# A nanobody against the cadherin domain of protocadherin-10

The nanobody covers a patch of β-sheet on a cadherin domain of human protocadherin-10, together with the flanking loops and a little of a helix. The surface mixes exposed hydrophobic side chains with glutamates and other polar groups.

Target sequence: QLHYTVQEEQEHGTFVGNIAEDLGLDITKLSARGFQTVPNSRTPYLDLNLETGVLYVNEKIDREQICKQSPSCVLHLEVFLENPLELFQVEIEVLDINDNPPSF

Starting nanobody: EVQLVESGGGLVQPGGSLTLSCAASGFISNIQLDAWYRQAPGKKRELVAGVLGDGITRYMDSVKGRFTISRDNAKNSVYLQMNSLRAEDTAVYYCAALIRPRPYVNEIYWGQGTLVTVSS

The two are predicted to dock like this:
Amino acid sequence: QLHYTVQEEQEHGTFVGNIAEDLGLDITKLSARGFQTVPNSRTPYLDLNLETGVLYVNEKIDREQICKQSPSCVLHLEVFLENPLELFQVEIEVLDINDNPPSF
Amino acid sequence: EVQLVESGGGLVQPGGSLTLSCAASGFISNIQLDAWYRQAPGKKRELVAGVLGDGITRYMDSVKGRFTISRDNAKNSVYLQMNSLRAEDTAVYYCAALIRPRPYVNEIYWGQGTLVTVSS
């Protein structure tokens, strides 16, 4: 199991974590092992570089829109590998940058 | 609450066959993956076979051509047909279901396991 954090409202390309490194994978063999996310676990907010194993922000995350009334904001994705066949769960906690209400 | 119950385990001779069943009950929505795992004594649990929500199947190399995973959505059941069984297939087999009850949140549920013994 992997756990990362990311602050909401971060720009495209913001580093979240290196899944391949944290799983101890040889980066030169990722393609041969079919390193990929489970298709229906994908989100527009995060993207995985399949060549490097880097998870990064794809679109700004609006924590209020995703997790509106939840006390915690956690996104899940799953990663498949072959040879051997493995499934890893990845949790990404979205942190709130600012709790103060804006002035109107 | 989702509950998974395995059945169909037992003692079988090498070259034999078994069918494992996994019945799901409770509130089930948006299945992402149904899977069979196994764990032999003293070894880590390993993923044997999976079927994705779109029907695509995946198998560990050592069981390809011998095992077939299938899902019957009407019965909320998943099956593992095991043919040409070998001593190294001896393990407790667990079914698992990865579901997505709401956007971006996944939950995994496990059965209690069923023992398969292949006696050499």

The structures and the changes in binding are all computed, with nothing measured at the bench. Numbering is sequential along each chain and follows no antibody scheme.

At the start, the binder's Leu33, Leu47 and Leu52 lie over the target's Phe80, Leu85 and Leu87, and its Arg58 forms a salt bridge with target Glu82. CDR3 runs along the target strand carrying His76 and Glu78, while both CDR1 and CDR3 reach the loop around Asn40. Each variant makes one edit to the working design, the best binder up to that point.

## 1. Isoleucine 108 to histidine

Changing isoleucine 108 to histidine in CDR3 is predicted to be very harmful. The isoleucine only grazes the target's Gln89, yet with histidine the binder can no longer be placed reliably. So slight a contact does not explain the loss; the polar ring may disturb the loop itself. Ile108 stays.

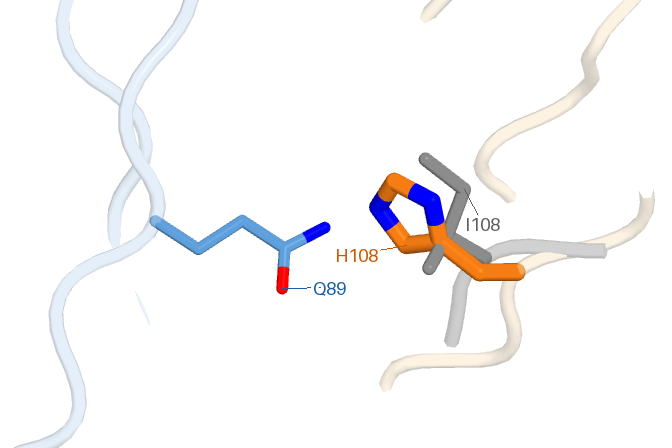
Isoleucine 108 to histidine near target Gln89, with the old side chain in gray, the new one in orange and target residues in blue. Here and below, any dashes link polar atoms that lie close in one sampled model; the description keeps to bonds found in a majority of the models.

## 2. Tyrosine 59 to isoleucine

In CDR2, tyrosine 59 to isoleucine is also predicted to do great harm, and is dropped. Tyr59 sits at the rim, just brushing target Leu85, and the variant has no convincing binding mode. The cause may lie within the nanobody, where a side chain branched next to the backbone could fit poorly.

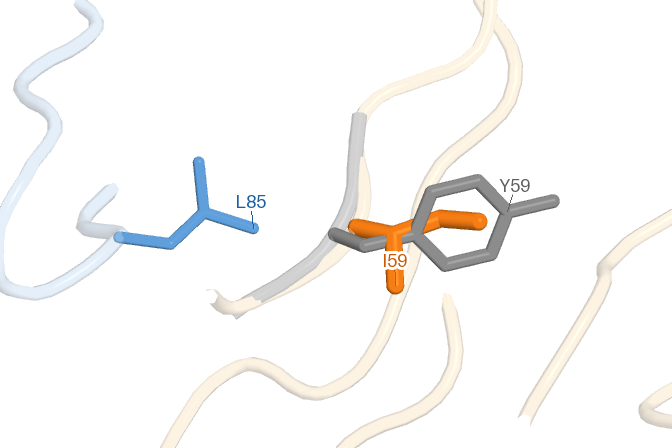
Tyrosine 59 to isoleucine near target Leu85, with the variant laid onto the earlier design's pose.

## 3. Asparagine 106 to aspartate

Asparagine 106 to aspartate, in CDR3, is predicted to be helpful and enters the working design. Both residues lie against the target's His76 and Glu78 and make a backbone hydrogen bond to His76. Aspartate gives up a hydrogen bond to Glu78 and puts a like charge beside it, so the local chemistry does not explain the gain. The benefit may come through binder Arg100, which now bonds to the His76 backbone.

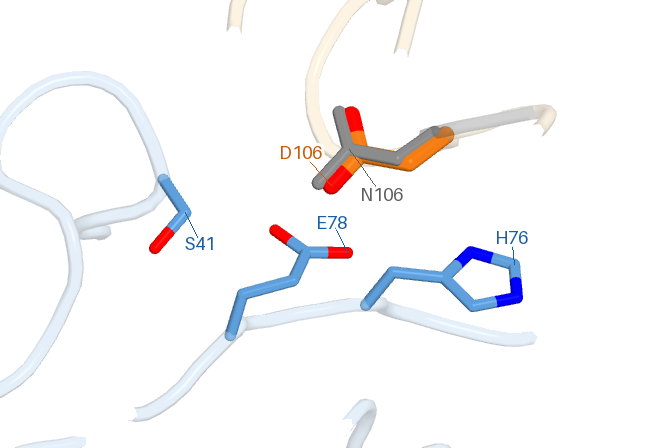
Asparagine 106 to aspartate, with target Ser41, His76 and Glu78.

## 4. Arginine 100 to histidine

The prediction for arginine 100 to histidine is severe harm. From CDR3, the arginine hydrogen-bonds to the target backbone at Asn40 and His76 and rests against Ser41, linking loop and strand. With histidine, no dependable complex emerges, probably because the shorter side chain cannot span that gap. Arg100 is kept.

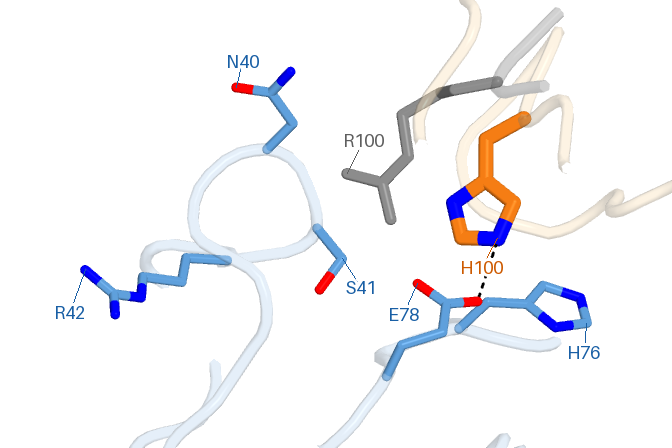
Arginine 100 to histidine among target Asn40, Ser41, Arg42, His76 and Glu78.

## 5. Aspartate 106 to proline

Aspartate 106 to proline is predicted to be very harmful, so aspartate remains. The main chain here bonds to target His76, and with proline the binder's position becomes uncertain. Proline lacks an amide hydrogen and restricts the backbone, either of which could spoil a pairing that asparagine and aspartate both allow.

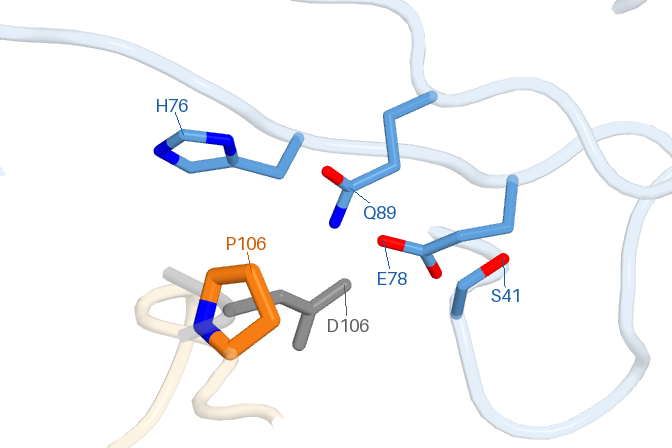
Aspartate 106 to proline, with target Ser41, His76, Glu78 and Gln89.

## 6. Leucine 98 to glutamine

A strongly harmful effect is predicted for leucine 98 to glutamine, early in CDR3. The leucine lies against target Glu78, whereas the variant finds no well-defined place on the target and is set aside. Although its neighbor is charged, this position seems to need nonpolar packing.

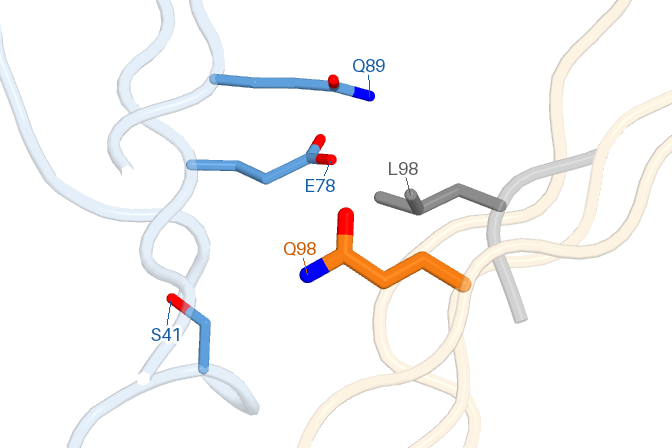
Leucine 98 to glutamine near target Ser41, Glu78 and Gln89.

## 7. Glycine 53 to isoleucine

Glycine 53 to isoleucine, in CDR2, is predicted to be harmless but no improvement, and is not carried forward. Glycine skims target Asn40, while isoleucine makes no lasting contact. Binder Leu52 gains target Pro39, but Gln32 leaves Asn40 and Arg100 loses its bond to His76. These shifts may roughly cancel.

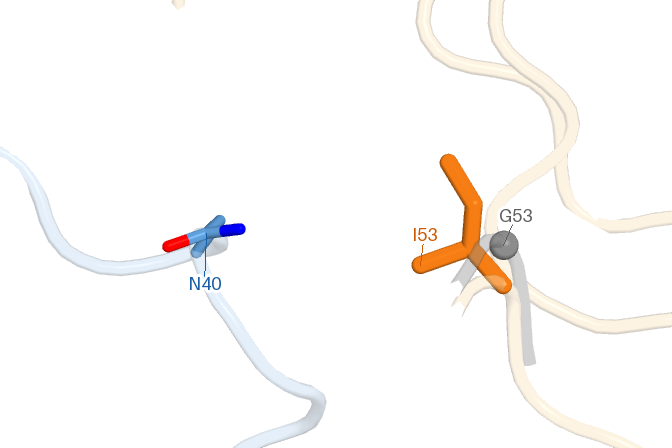
Glycine 53 to isoleucine beside target Asn40.

## 8. Leucine 52 to phenylalanine

Next door in CDR2, leucine 52 to phenylalanine is predicted to help, and it joins the working design. Leucine meets only the target's Phe80; the larger ring also reaches Val38 and Pro39, plausibly covering this hydrophobic surface more fully. Elsewhere, binder Met60 settles against target Leu85, and binder Leu33 loses touch with Phe80.

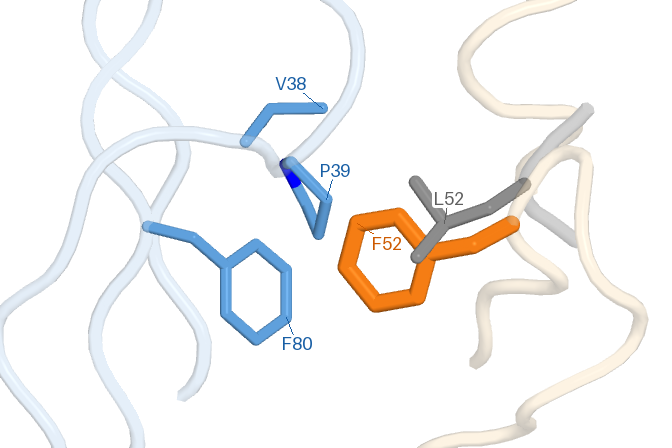
Leucine 52 to phenylalanine, with target Val38, Pro39 and Phe80.

## 9. Glutamine 32 to leucine

The CDR1 edit of glutamine 32 to leucine is predicted to be helpful and is adopted. Glutamine leans on target Asn40 without hydrogen-bonding to it, and leucine contacts both Asn40 and Ser41. The likely advantage is broader packing without the cost of partly burying an amide.

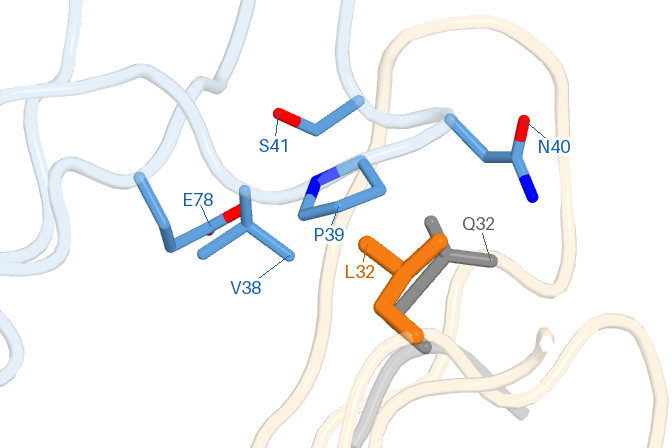
Glutamine 32 to leucine, with target Val38, Pro39, Asn40, Ser41 and Glu78.

## 10. Isoleucine 108 to threonine

Isoleucine 108 to threonine is predicted to be harmful. In the working design, isoleucine makes glancing contact with target Leu87 and Gln89. Threonine adds a hydrogen bond to Gln89, but the binder's Leu47, Arg58 and Met60 lose their packing against Phe80, Glu82 and Leu85, respectively. The new bond apparently fails to pay for a shift in how the binder sits, and isoleucine is retained.

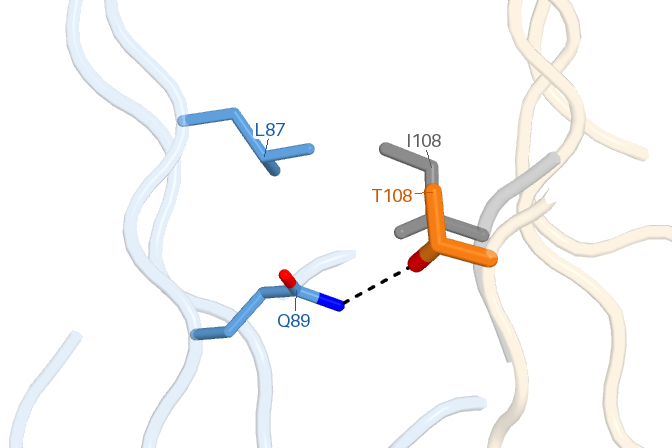
Isoleucine 108 to threonine beside target Leu87 and Gln89.

## 11. Tyrosine 104 to threonine

Harm is also predicted for tyrosine 104 to threonine, which is not kept. This CDR3 tyrosine fills a target pocket lined by Thr43, Pro44, Tyr45, Ile66 and Leu75, while its main chain pairs with His76. Threonine keeps a backbone bond to His76 but vacates the pocket, the probable cause of the loss. Binder Asp106 also loses its His76 bond and Glu78 packing, though Arg100 gains a salt bridge to Glu78.

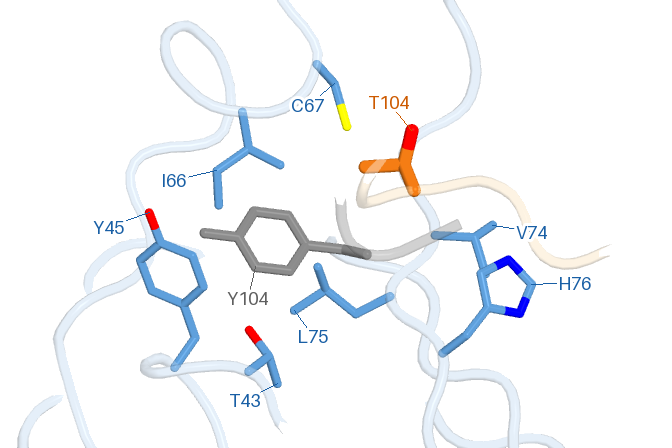
Tyrosine 104 to threonine, with target residues including Thr43, Tyr45, Ile66, Leu75 and His76.

## 12. Tyrosine 104 to serine

Tyrosine 104 to serine is likewise predicted to be harmful. Serine holds target His76 through a backbone bond but loses the pocket contacts, and binder Arg100 and Asp106 respond as they do with threonine. A small hydroxyl side chain appears to be no substitute for the ring's bulk, so Tyr104 stays.

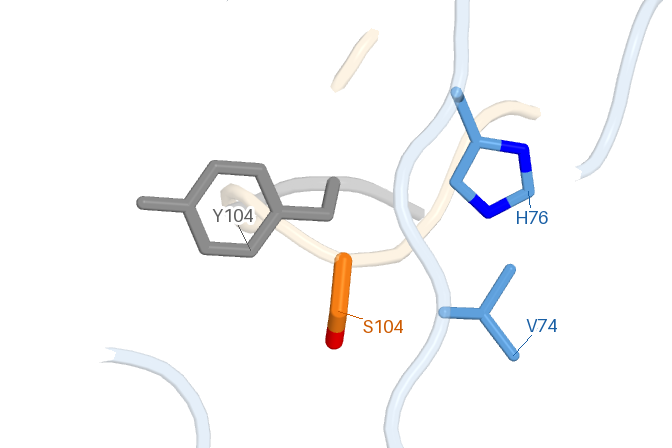
Tyrosine 104 to serine near target Val74 and His76, with the old binder laid onto the new pose.

## 13. Valine 105 to asparagine

Valine 105 to asparagine comes out neutral in the prediction, and the working design keeps valine. Either side chain only skirts the target's Val74 and His76, which may be why this CDR3 position accepts a polar group. Binder Asp106 loses its backbone bond to His76 at no evident cost.

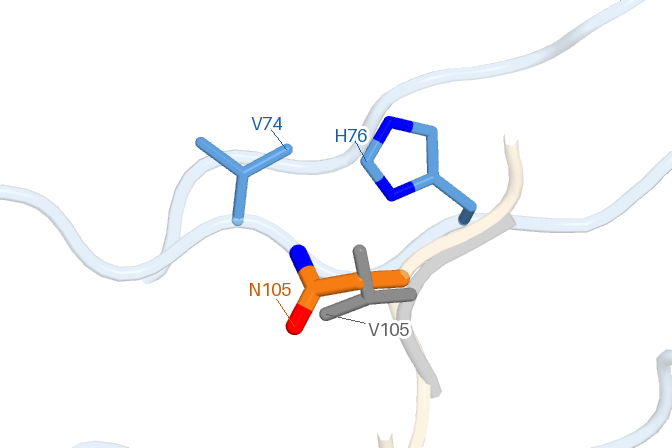
Valine 105 to asparagine beside target Val74 and His76.

## 14. Tyrosine 59 to methionine

Changing tyrosine 59 to methionine is predicted to be harmless, with no gain to carry forward. Methionine has the same marginal contact with target Leu85 as tyrosine. The ring therefore seems dispensable, and the trouble with isoleucine more likely reflects its branched shape.

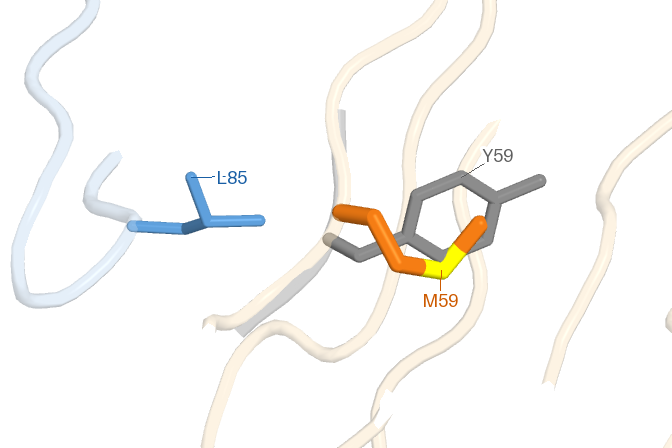
Tyrosine 59 to methionine next to target Leu85.

## 15. Leucine 98 to asparagine

Leucine 98 to asparagine is predicted to be highly harmful and is discarded. Asparagine trades packing against target Glu78 for a hydrogen bond to it and touches Leu87, while binder Ile31 gains a backbone bond to Asn40. However, binder Leu47 comes off Phe80, Phe52 comes off Pro39, and Asp106 loses its bond to His76. As with glutamine, an amide here seems to unsettle the wider interface.

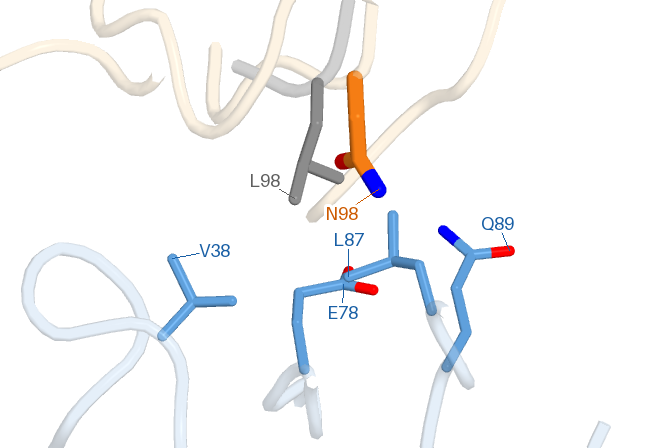
Leucine 98 to asparagine, with target Val38, Glu78, Leu87 and Gln89.

## 16. Tyrosine 104 to leucine

For tyrosine 104 to leucine, the predicted effect is neutral, and tyrosine remains. Leucine no longer reaches target Thr43 or Pro44, and binder Asp106 loses its His76 bond. But leucine still nestles against Tyr45, Ile66 and Leu75 and pairs with the His76 backbone. Set beside threonine and serine, this suggests that the pocket chiefly needs hydrophobic bulk.

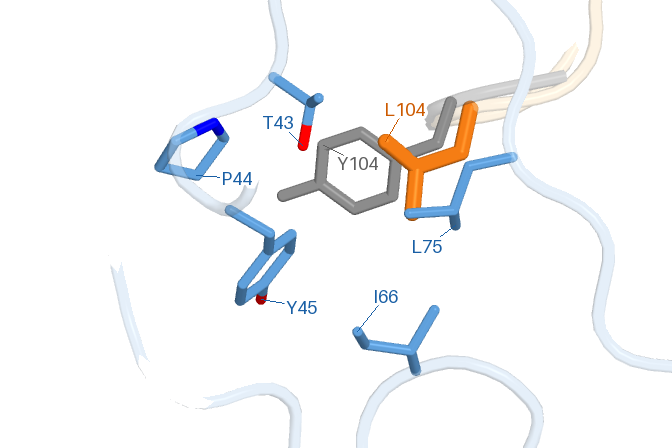
Tyrosine 104 to leucine among target Thr43, Pro44, Tyr45, Ile66 and Leu75.

## 17. Isoleucine 108 to serine

Isoleucine 108 to serine is predicted to be very harmful and is left out. The light contacts with target Leu87 and Gln89 fade, binder Tyr104 and Asp106 lose their backbone bonds to His76, and Asp106 no longer lies against Glu78. Isoleucine may brace CDR3, which would fit threonine, with its similar branching, doing less damage than serine or histidine.

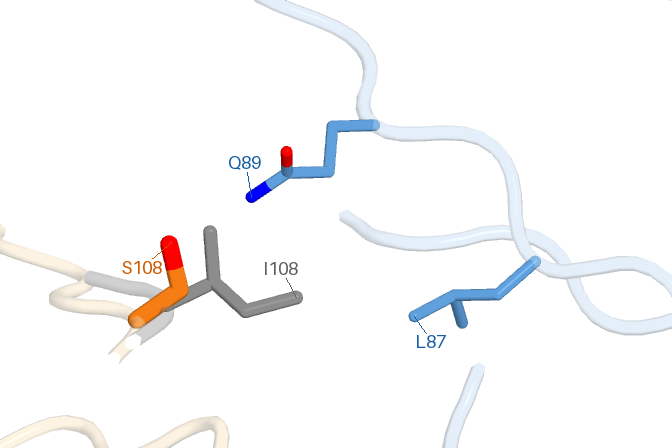
Isoleucine 108 to serine near target Leu87 and Gln89.

## 18. Leucine 98 to tyrosine

Great harm is predicted for leucine 98 to tyrosine, so leucine stays. The ring meets target Leu87 instead of Glu78, and the binder's Leu47, Met60 and Tyr104 lose contact with Phe80, Leu85 and Thr43, respectively. Tyrosine is probably too large. Taken with the amides, this suggests that both leucine's size and its nonpolar character matter.

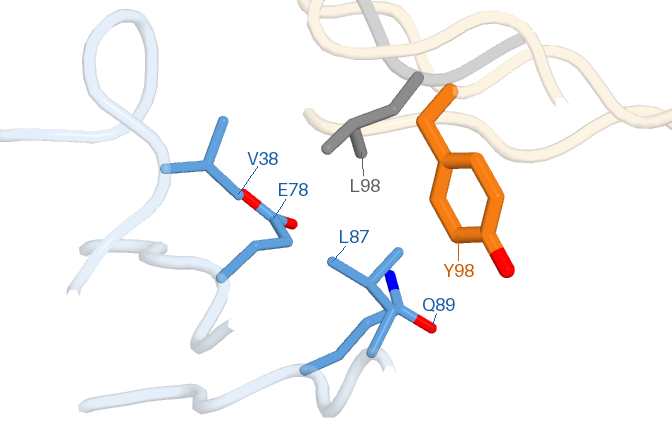
Leucine 98 to tyrosine, with target Val38, Glu78, Leu87 and Gln89.

## The final design and what the target wants

The best design combines asparagine 106 to aspartate, leucine 52 to phenylalanine and glutamine 32 to leucine. It is predicted to be far better than the start, and its interface is modelled with confidence.

Final nanobody: EVQLVESGGGLVQPGGSLTLSCAASGFISNILLDAWYRQAPGKKRELVAGVFGDGITRYMDSVKGRFTISRDNAKNSVYLQMNSLRAEDTAVYYCAALIRPRPYVDEIYWGQGTLVTVSS

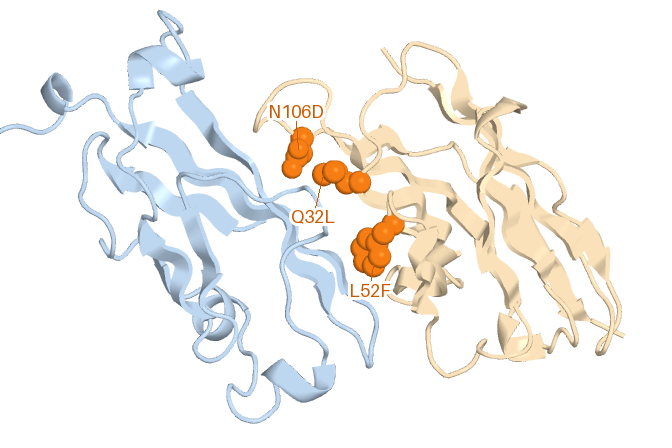
The whole final complex, with the target in pale blue, the binder in pale orange and the side chains that differ from the start as orange spheres.

The predictions favor broad hydrophobic cover of this target. Phenylalanine at binder position 52 spans the target's Val38, Pro39 and Phe80, and leucine at 32 lies against Asn40 and Ser41. The binder's Leu33, Leu47, Arg58 and Met60 cover the patch from Phe80 to Leu87, with Arg58 pairing with Glu82, although no variant tests them.

In CDR3, the predictions favor leucine at 98, arginine at 100 to reach the target backbone at Ser41, Arg42 and His76, and tyrosine or leucine at 104 to fill the pocket by Tyr45, Ile66 and Leu75. They prefer aspartate at 106, despite the nearby Glu78, and isoleucine at 108, despite its slight contact. Positions 53 and 105 tolerate the substitutions tried, and 59 accepts methionine.

They disfavor polar or oversized residues at 98, histidine at 100, small polar residues at 104, proline at 106, polar residues at 108 and isoleucine at 59. At both 98 and 108, a new hydrogen bond to the target is predicted to be a poor trade for the aliphatic side chain it replaces.